# A nanobody against an alcohol dehydrogenase-like domain

A methionine in one of the target's loops stands out at this site: the starting nanobody leans on it with nonpolar side chains and also hydrogen-bonds to its backbone. The target is an alcohol dehydrogenase-like N-terminal domain-containing protein from Pseudomonadota, possibly just one domain of it. All structures and outcomes here are computed predictions, untested by experiment.

Target: MKTSRQIRSLITEEAKLELSIQEHEVPDPKDDEVLIKVEASPINPSDLGLLLGPADVSTMESNGEVVTMDVPQSLLRSVGARIGKSLPVGNEGSGTVVEAGKDAEHLIGKMVGLAGGSMYSEYRCVKANACLKMNEGTSAADAASCFVNPLTALGW

Starting nanobody: QVQLVESGGGLVQAGDSLRLSCAASGRNVGDLVIAWFRQAPGKEREFVAAIDWRGDPTYYADSVRGRFTISKDNAKNTVNLRMNSLKSEDTAIYYCAAIPALLAPLMGRPQFYAYWGQGTQVTVSS

Numbering runs sequentially along each chain, without an antibody scheme. Mutations are always in the binder, whose binding loops are CDR1, CDR2 and CDR3. Each round is compared with the template, the best design so far.

## The rim of the interface

Round 1. Binder Asn28 in CDR1 hydrogen-bonds to the backbone of target Ser62 and rests against Asn63. Asp52 in CDR2 grazes target Ala153 and Leu154, while Ala114 in CDR3 grazes target Val57, Ser58 and Met60. What do Asn28Gln, Asp52Met and Ala114Tyr do together?

Prediction: Computed binding goes down, and the model cannot place the nanobody reliably. All three side chains grow, so crowding is a possible cause.

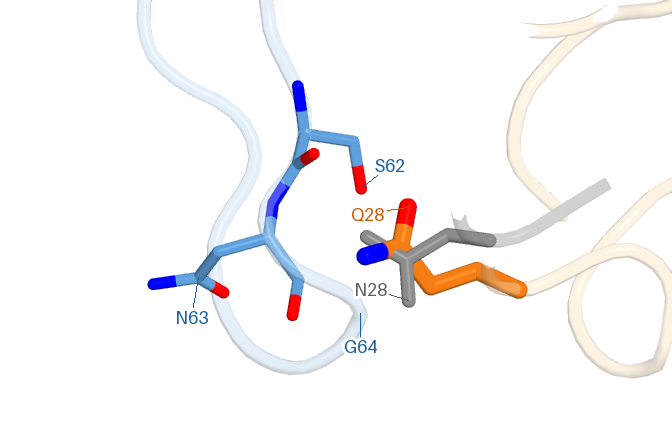
Asn28Gln beside target Ser62, Asn63 and Gly64, with the old side chain gray, the new one orange and target residues blue. Here and below, any dashes link polar atoms that lie close in one sampled model; some don't hold up in repeat predictions, and the text doesn't count them.

## The hydrophobic strands and the end of the target chain

Round 2. In CDR3, Ala101 lies against target Leu154, and Leu103 against target Leu19 and Met60. How do Ala101Gln and Leu103Tyr fare?

Prediction: The variant ranks worse, with no dependable binding geometry. Both mutations bring bulk and polar groups to nonpolar contacts, which may suit them poorly.

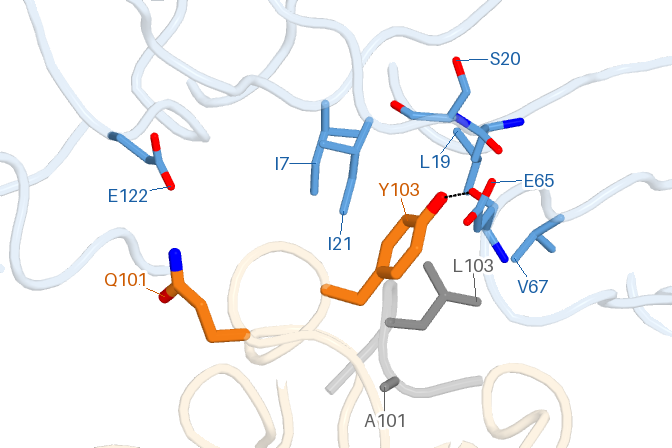
Leu103Tyr and Ala101Gln with target Ile7, Leu19, Ile21 and Val67.

Round 3. Besides Asp52, CDR2 carries Arg54, which lies against target Trp156. Arg109 in CDR3 brushes target Ile43 and Leu48. What happens when Asp52Phe, Arg54Tyr and Arg109Met remove these charges?

Prediction: The modelled interface deteriorates, and its arrangement becomes uncertain. Arginine can stack its charged group on a tryptophan ring, so that pairing may be missed.

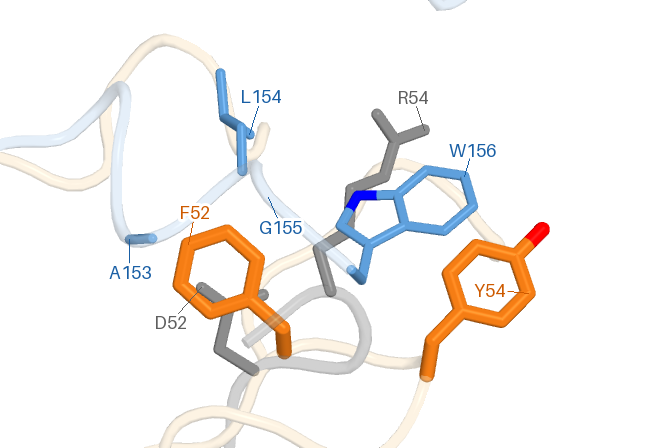
Asp52Phe and Arg54Tyr near target Ala153, Leu154, Gly155 and Trp156.

Round 4. Leu102 in CDR3 nestles among target Ile7, Leu19, Ser20, Ile21 and Val67, all in strands. Pro105 meets target Ile43 and Pro150. What follows from Leu102Phe and Pro105Ala, with Arg54Ser opposite target Trp156?

Prediction: The set is predicted to destabilize the complex, and no clear pose emerges. Serine and alanine offer less packing surface, while phenylalanine may be too large for the leucine's place.

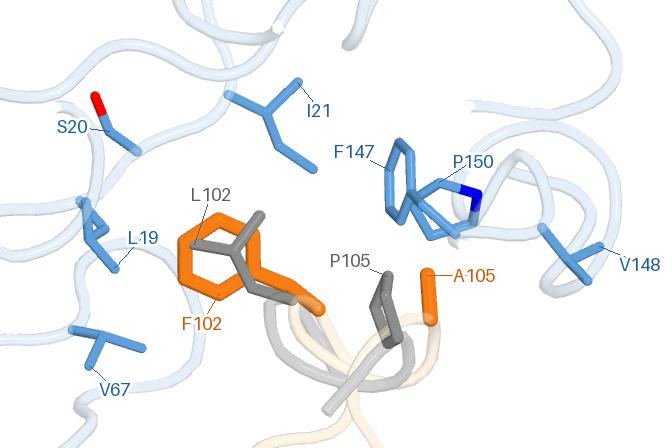
Leu102Phe and Pro105Ala with target Leu19, Ile21, Val67, Phe147 and Pro150.

Round 5. Asp31 in CDR1 only skims target Gly64. What if Asp31Asn joins Arg54Lys, by target Trp156, and Leu102Val, against the strands?

Prediction: Computed binding falls, leaving the nanobody's position unresolved. These mutations look conservative, but valine has less reach than leucine, and lysine lacks arginine's flat stacking group.

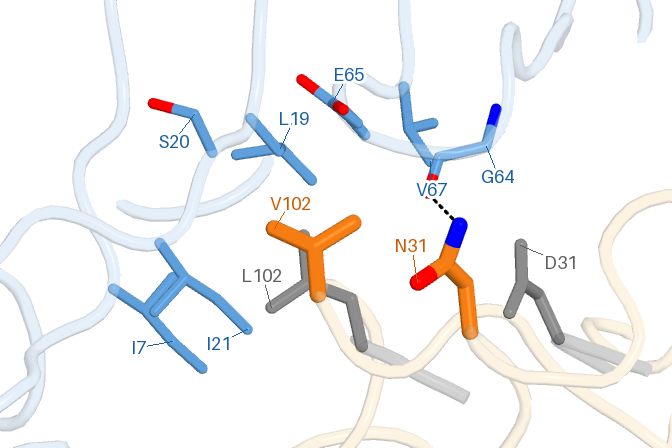
Leu102Val and Asp31Asn with target Ile7, Leu19, Ile21, Gly64 and Val67.

Round 6. Tyr115 in CDR3 hydrogen-bonds to the backbone of target Met60, while Tyr59 in CDR2 has no lasting target contact. How do Tyr115Phe and Tyr59Gln fare alongside Arg54Tyr, opposite target Trp156?

Prediction: This combination ranks worse and cannot be positioned with confidence. If Tyr115 bonds through its hydroxyl, phenylalanine would lose that link, though the other mutations may contribute.

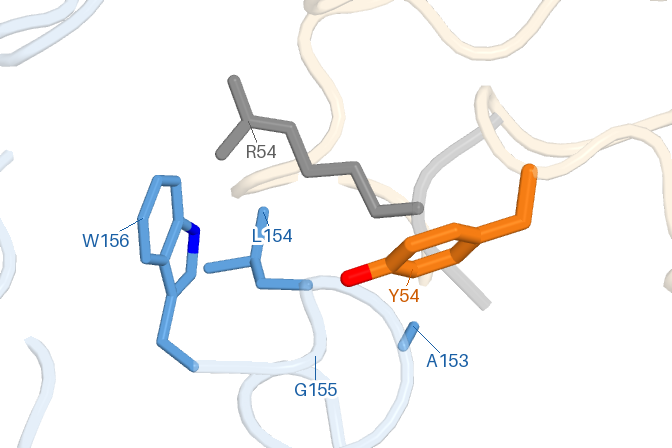
Arg54Tyr, overlaid on the template's pose, near target Ala153, Leu154, Gly155 and Trp156.

Round 7. Asp52 lightly touches target Ala153 and Leu154, and Leu102 sits against the strands. What do Asp52Phe and Leu102Phe do as a pair?

Prediction: The modelled interface deteriorates, again without a trustworthy pose. Every variant replacing Leu102 has ranked lower, suggesting a close fit for leucine, although it is never mutated alone.

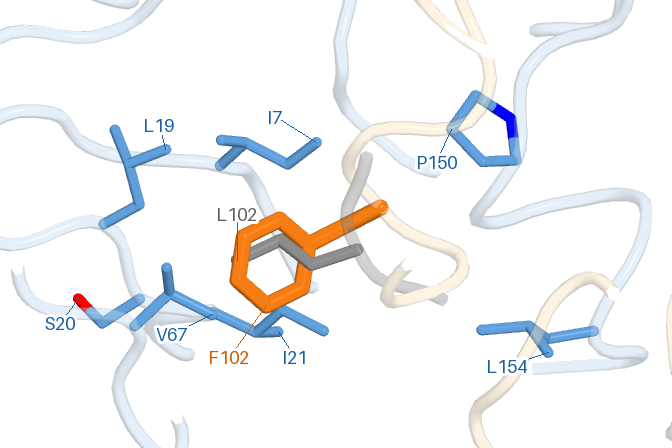
Leu102Phe among target Ile7, Leu19, Ser20, Ile21 and Val67.

## The patch around target Ile43 and Pro150

Round 8. Pro105 rests on target Ile43 and Pro150, Arg109 brushes target Ile43 and Leu48, and Asp31 skims target Gly64. What comes of Asp31Pro, Pro105His and Arg109Asp?

Prediction: Computed binding goes down, and the geometry is unclear. A polar ring and a short acid may be poor partners for this nonpolar patch, and proline could distort CDR1.

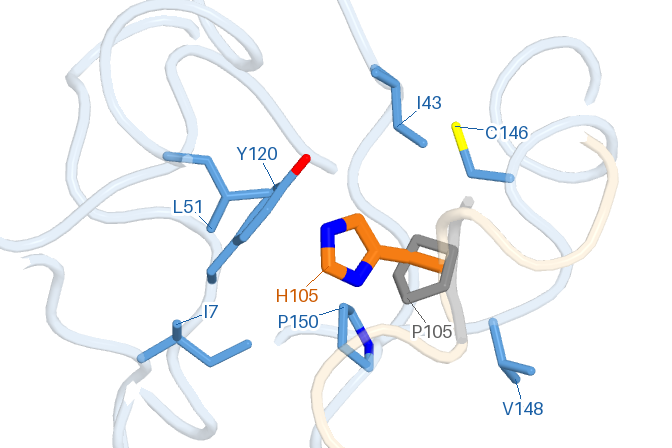
Pro105His with target Ile43, Tyr120, Val148 and Pro150.

Round 9. Pro105 still meets target Ile43 and Pro150, and Tyr113 in CDR3 has only a glancing contact with target Val57. What is the effect of Pro105Met with Tyr113Phe?

Prediction: The pair ranks far better and becomes the template. Met105 keeps the proline's partners and also reaches target Tyr120, while Phe113 still just grazes Val57. Elsewhere, binder Gln1 gains contact with target Glu61, but Ala101 loses its packing against target Leu154, and Phe112 against target Val57. Methionine's long, flexible, nonpolar chain probably fills the patch more fully, though its effect cannot be separated from that of Tyr113Phe.

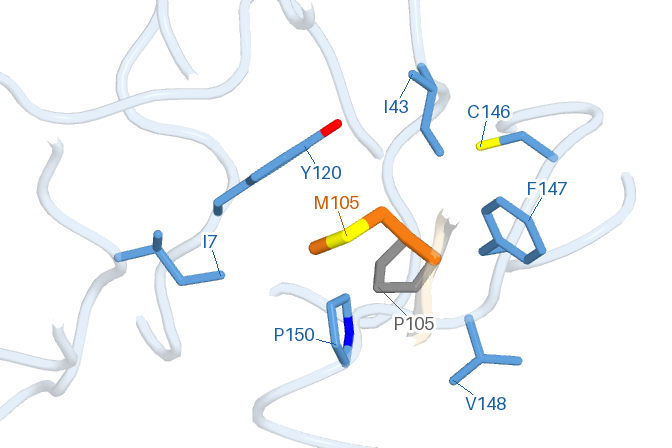
Pro105Met with target Ile43, Tyr120, Phe147 and Pro150.

## The target's Ser62 loop and Leu52 helix

Round 10. Asn28 bonds to the backbone of target Ser62 and touches Asn63. Gly55 in CDR2 has no regular partner, and Phe112 in CDR3 lies on target Leu48 and Leu52. How do Asn28Tyr, Gly55Asp and Phe112Tyr fare?

Prediction: The modelled interface improves, and all three are carried forward. Tyr28 gives up the hydrogen bond and lies against target Asn63 and Gly64. Asp55 grazes target Gly155, Tyr112 retains only target Leu52, and Gln1 loses target Glu61. These contacts do not explain the gain.

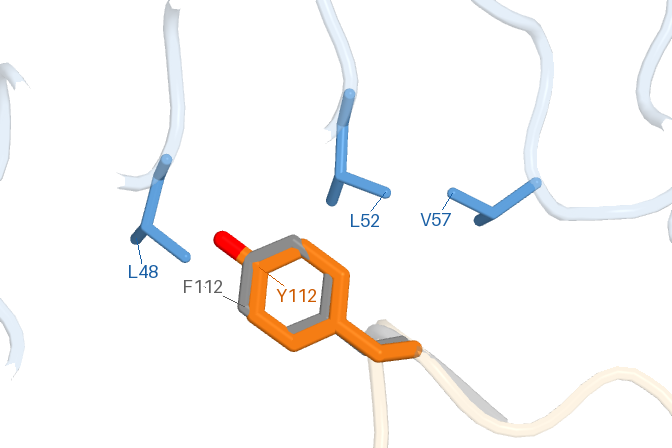
Phe112Tyr beside target Leu48, Leu52 and Val57.

Round 11. Asp31 now rests on target Gly64 and Tyr112 on target Leu52. Pro100 in CDR3 fits against target Met60, Ser62 and Val67. What happens with Asp31Asn, Pro100Trp and Tyr112Trp?

Prediction: Computed binding drops sharply, and the model finds no convincing placement. Tryptophan may overfill either site, and losing the rigid proline could also loosen CDR3.

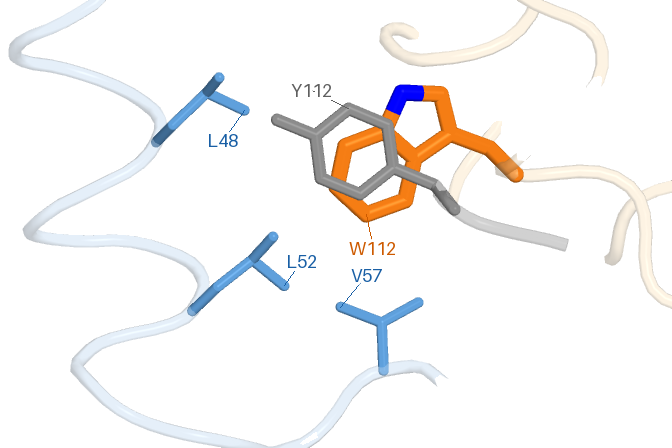
Tyr112Trp beside target Leu48, Leu52 and Val57.

Round 12. Within CDR1, Tyr28 contacts target Asn63 and Gly64, while Gly30 and Leu32 make no consistent contact. What do Tyr28Asn, Gly30Ser and Leu32His bring?

Prediction: They are predicted to stabilize the complex and enter the template. Asn28 recovers its bond to the backbone of target Ser62 and touches Asn63. His32 brushes target Ser62, and Ser30 stays free. Asp31 gains a hydrogen bond to the backbone of target Gly64, and Gln1 returns to target Glu61. The mutations may together settle CDR1 into a shape that matches the target loop's backbone.

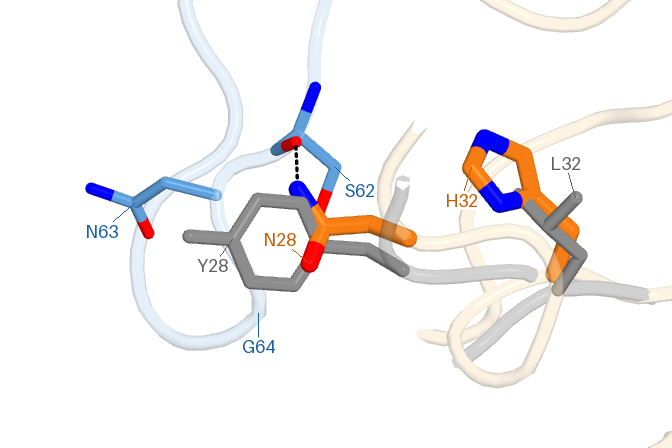
Tyr28Asn and Leu32His near target Ser62, Asn63 and Gly64.

## The middle of CDR3

Round 13. In this template, Met105 contacts target Ile43, Tyr120, Phe147 and Pro150, and Leu106 rests on target Ile43. What is the result of Met105Ile and Leu106Met?

Prediction: The variant ranks far worse. Ile105 keeps target Ile43 and Pro150 but loses both aromatic partners, while Met106 contacts target Leu48 instead of Ile43. Shorter, branched isoleucine probably lacks methionine's reach, though the change at 106 may share the cost.

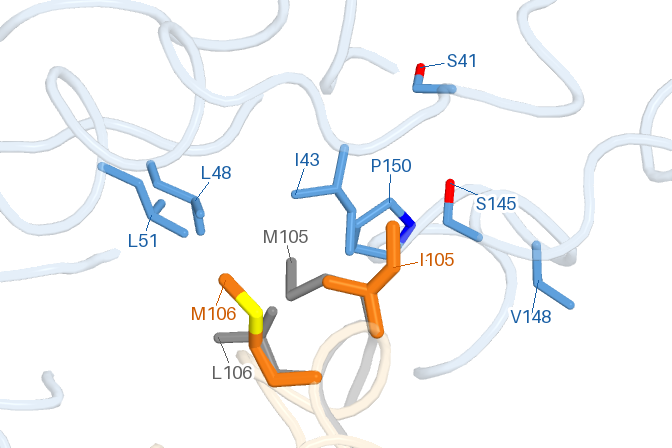
Met105Ile and Leu106Met with target Ile43, Leu48, Val148 and Pro150.

Round 14. Asp55 skims target Gly155, Arg109 now lies against target Ile43, and Met105 spans target Ile43, Tyr120, Phe147 and Pro150. How do Asp55Met, Met105Trp and Arg109Trp fare?

Prediction: The modelled interface deteriorates greatly, with no well-defined pose. Two bulky, rigid rings near the same patch may be more than it can hold.

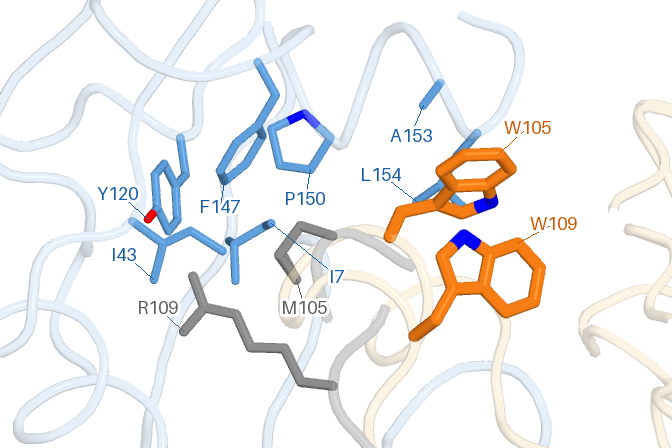
Met105Trp and Arg109Trp with target Ile43, Tyr120, Phe147 and Pro150.

Round 15. Leu106 touches target Ile43, and Tyr112 touches target Leu52. What about Leu106Arg with Tyr112Leu?

Prediction: The pair is predicted to destabilize the complex severely, and the binding geometry is uncertain. Arginine brings a charge to a nonpolar contact, and leucine removes an aromatic face; either could be responsible.

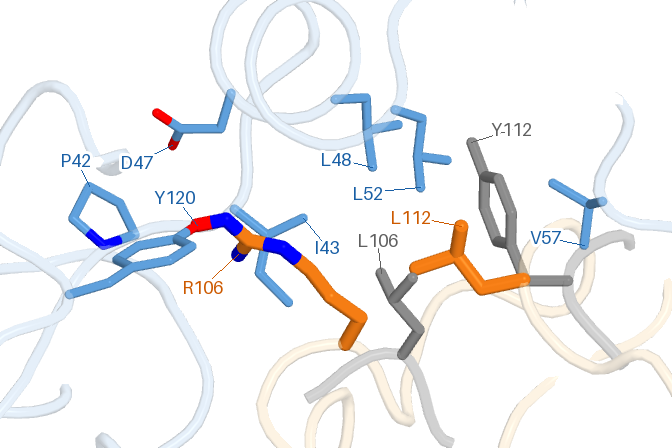
Leu106Arg and Tyr112Leu with target Ile43, Asp47, Leu48 and Leu52.

## The whole complex

The best design comes from round 12. It carries Gly30Ser, Leu32His, Gly55Asp, Pro105Met, Phe112Tyr and Tyr113Phe, with Asn28 restored. It ranks far better than the start, and its predicted interface is moderately confident.

Final nanobody: QVQLVESGGGLVQAGDSLRLSCAASGRNVSDHVIAWFRQAPGKEREFVAAIDWRDDPTYYADSVRGRFTISKDNAKNTVNLRMNSLKSEDTAIYYCAAIPALLAMLMGRPQYFAYWGQGTQVTVSS

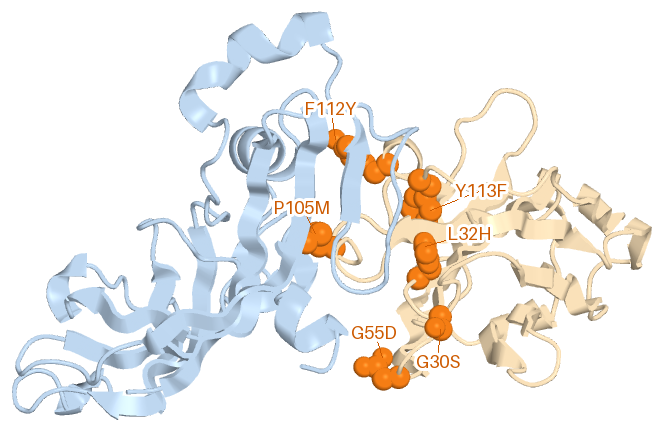
The final complex, with the target pale blue, the binder pale orange and side chains that differ from the start as orange spheres.

## What does this target want from a binder?

The predictions favor a nonpolar CDR3 core of well-matched size. Binder Pro100 sits against target Met60, Ser62 and Val67, Leu102 against the hydrophobic strands, and Leu103 against target Leu19, Leu51 and Met60. At binder position 105, long, flexible methionine fares best, reaching target Tyr120 and Phe147. Beside it, Leu106 and Arg109 cover target Ile43, while aromatic Tyr112 covers target Leu52.

At the rim, the predictions favor polar partners for the target's backbone: binder Asn28 and Gln1 for Ser62, Asp31 for Gly64, and Tyr115 for Met60.

They disfavor combinations that put tryptophan into CDR3, replace Leu102 or Arg54, shorten Met105, or bring polar or charged groups to binder positions 103, 105 and 106. Every round changes several residues, so each single-position preference remains an inference.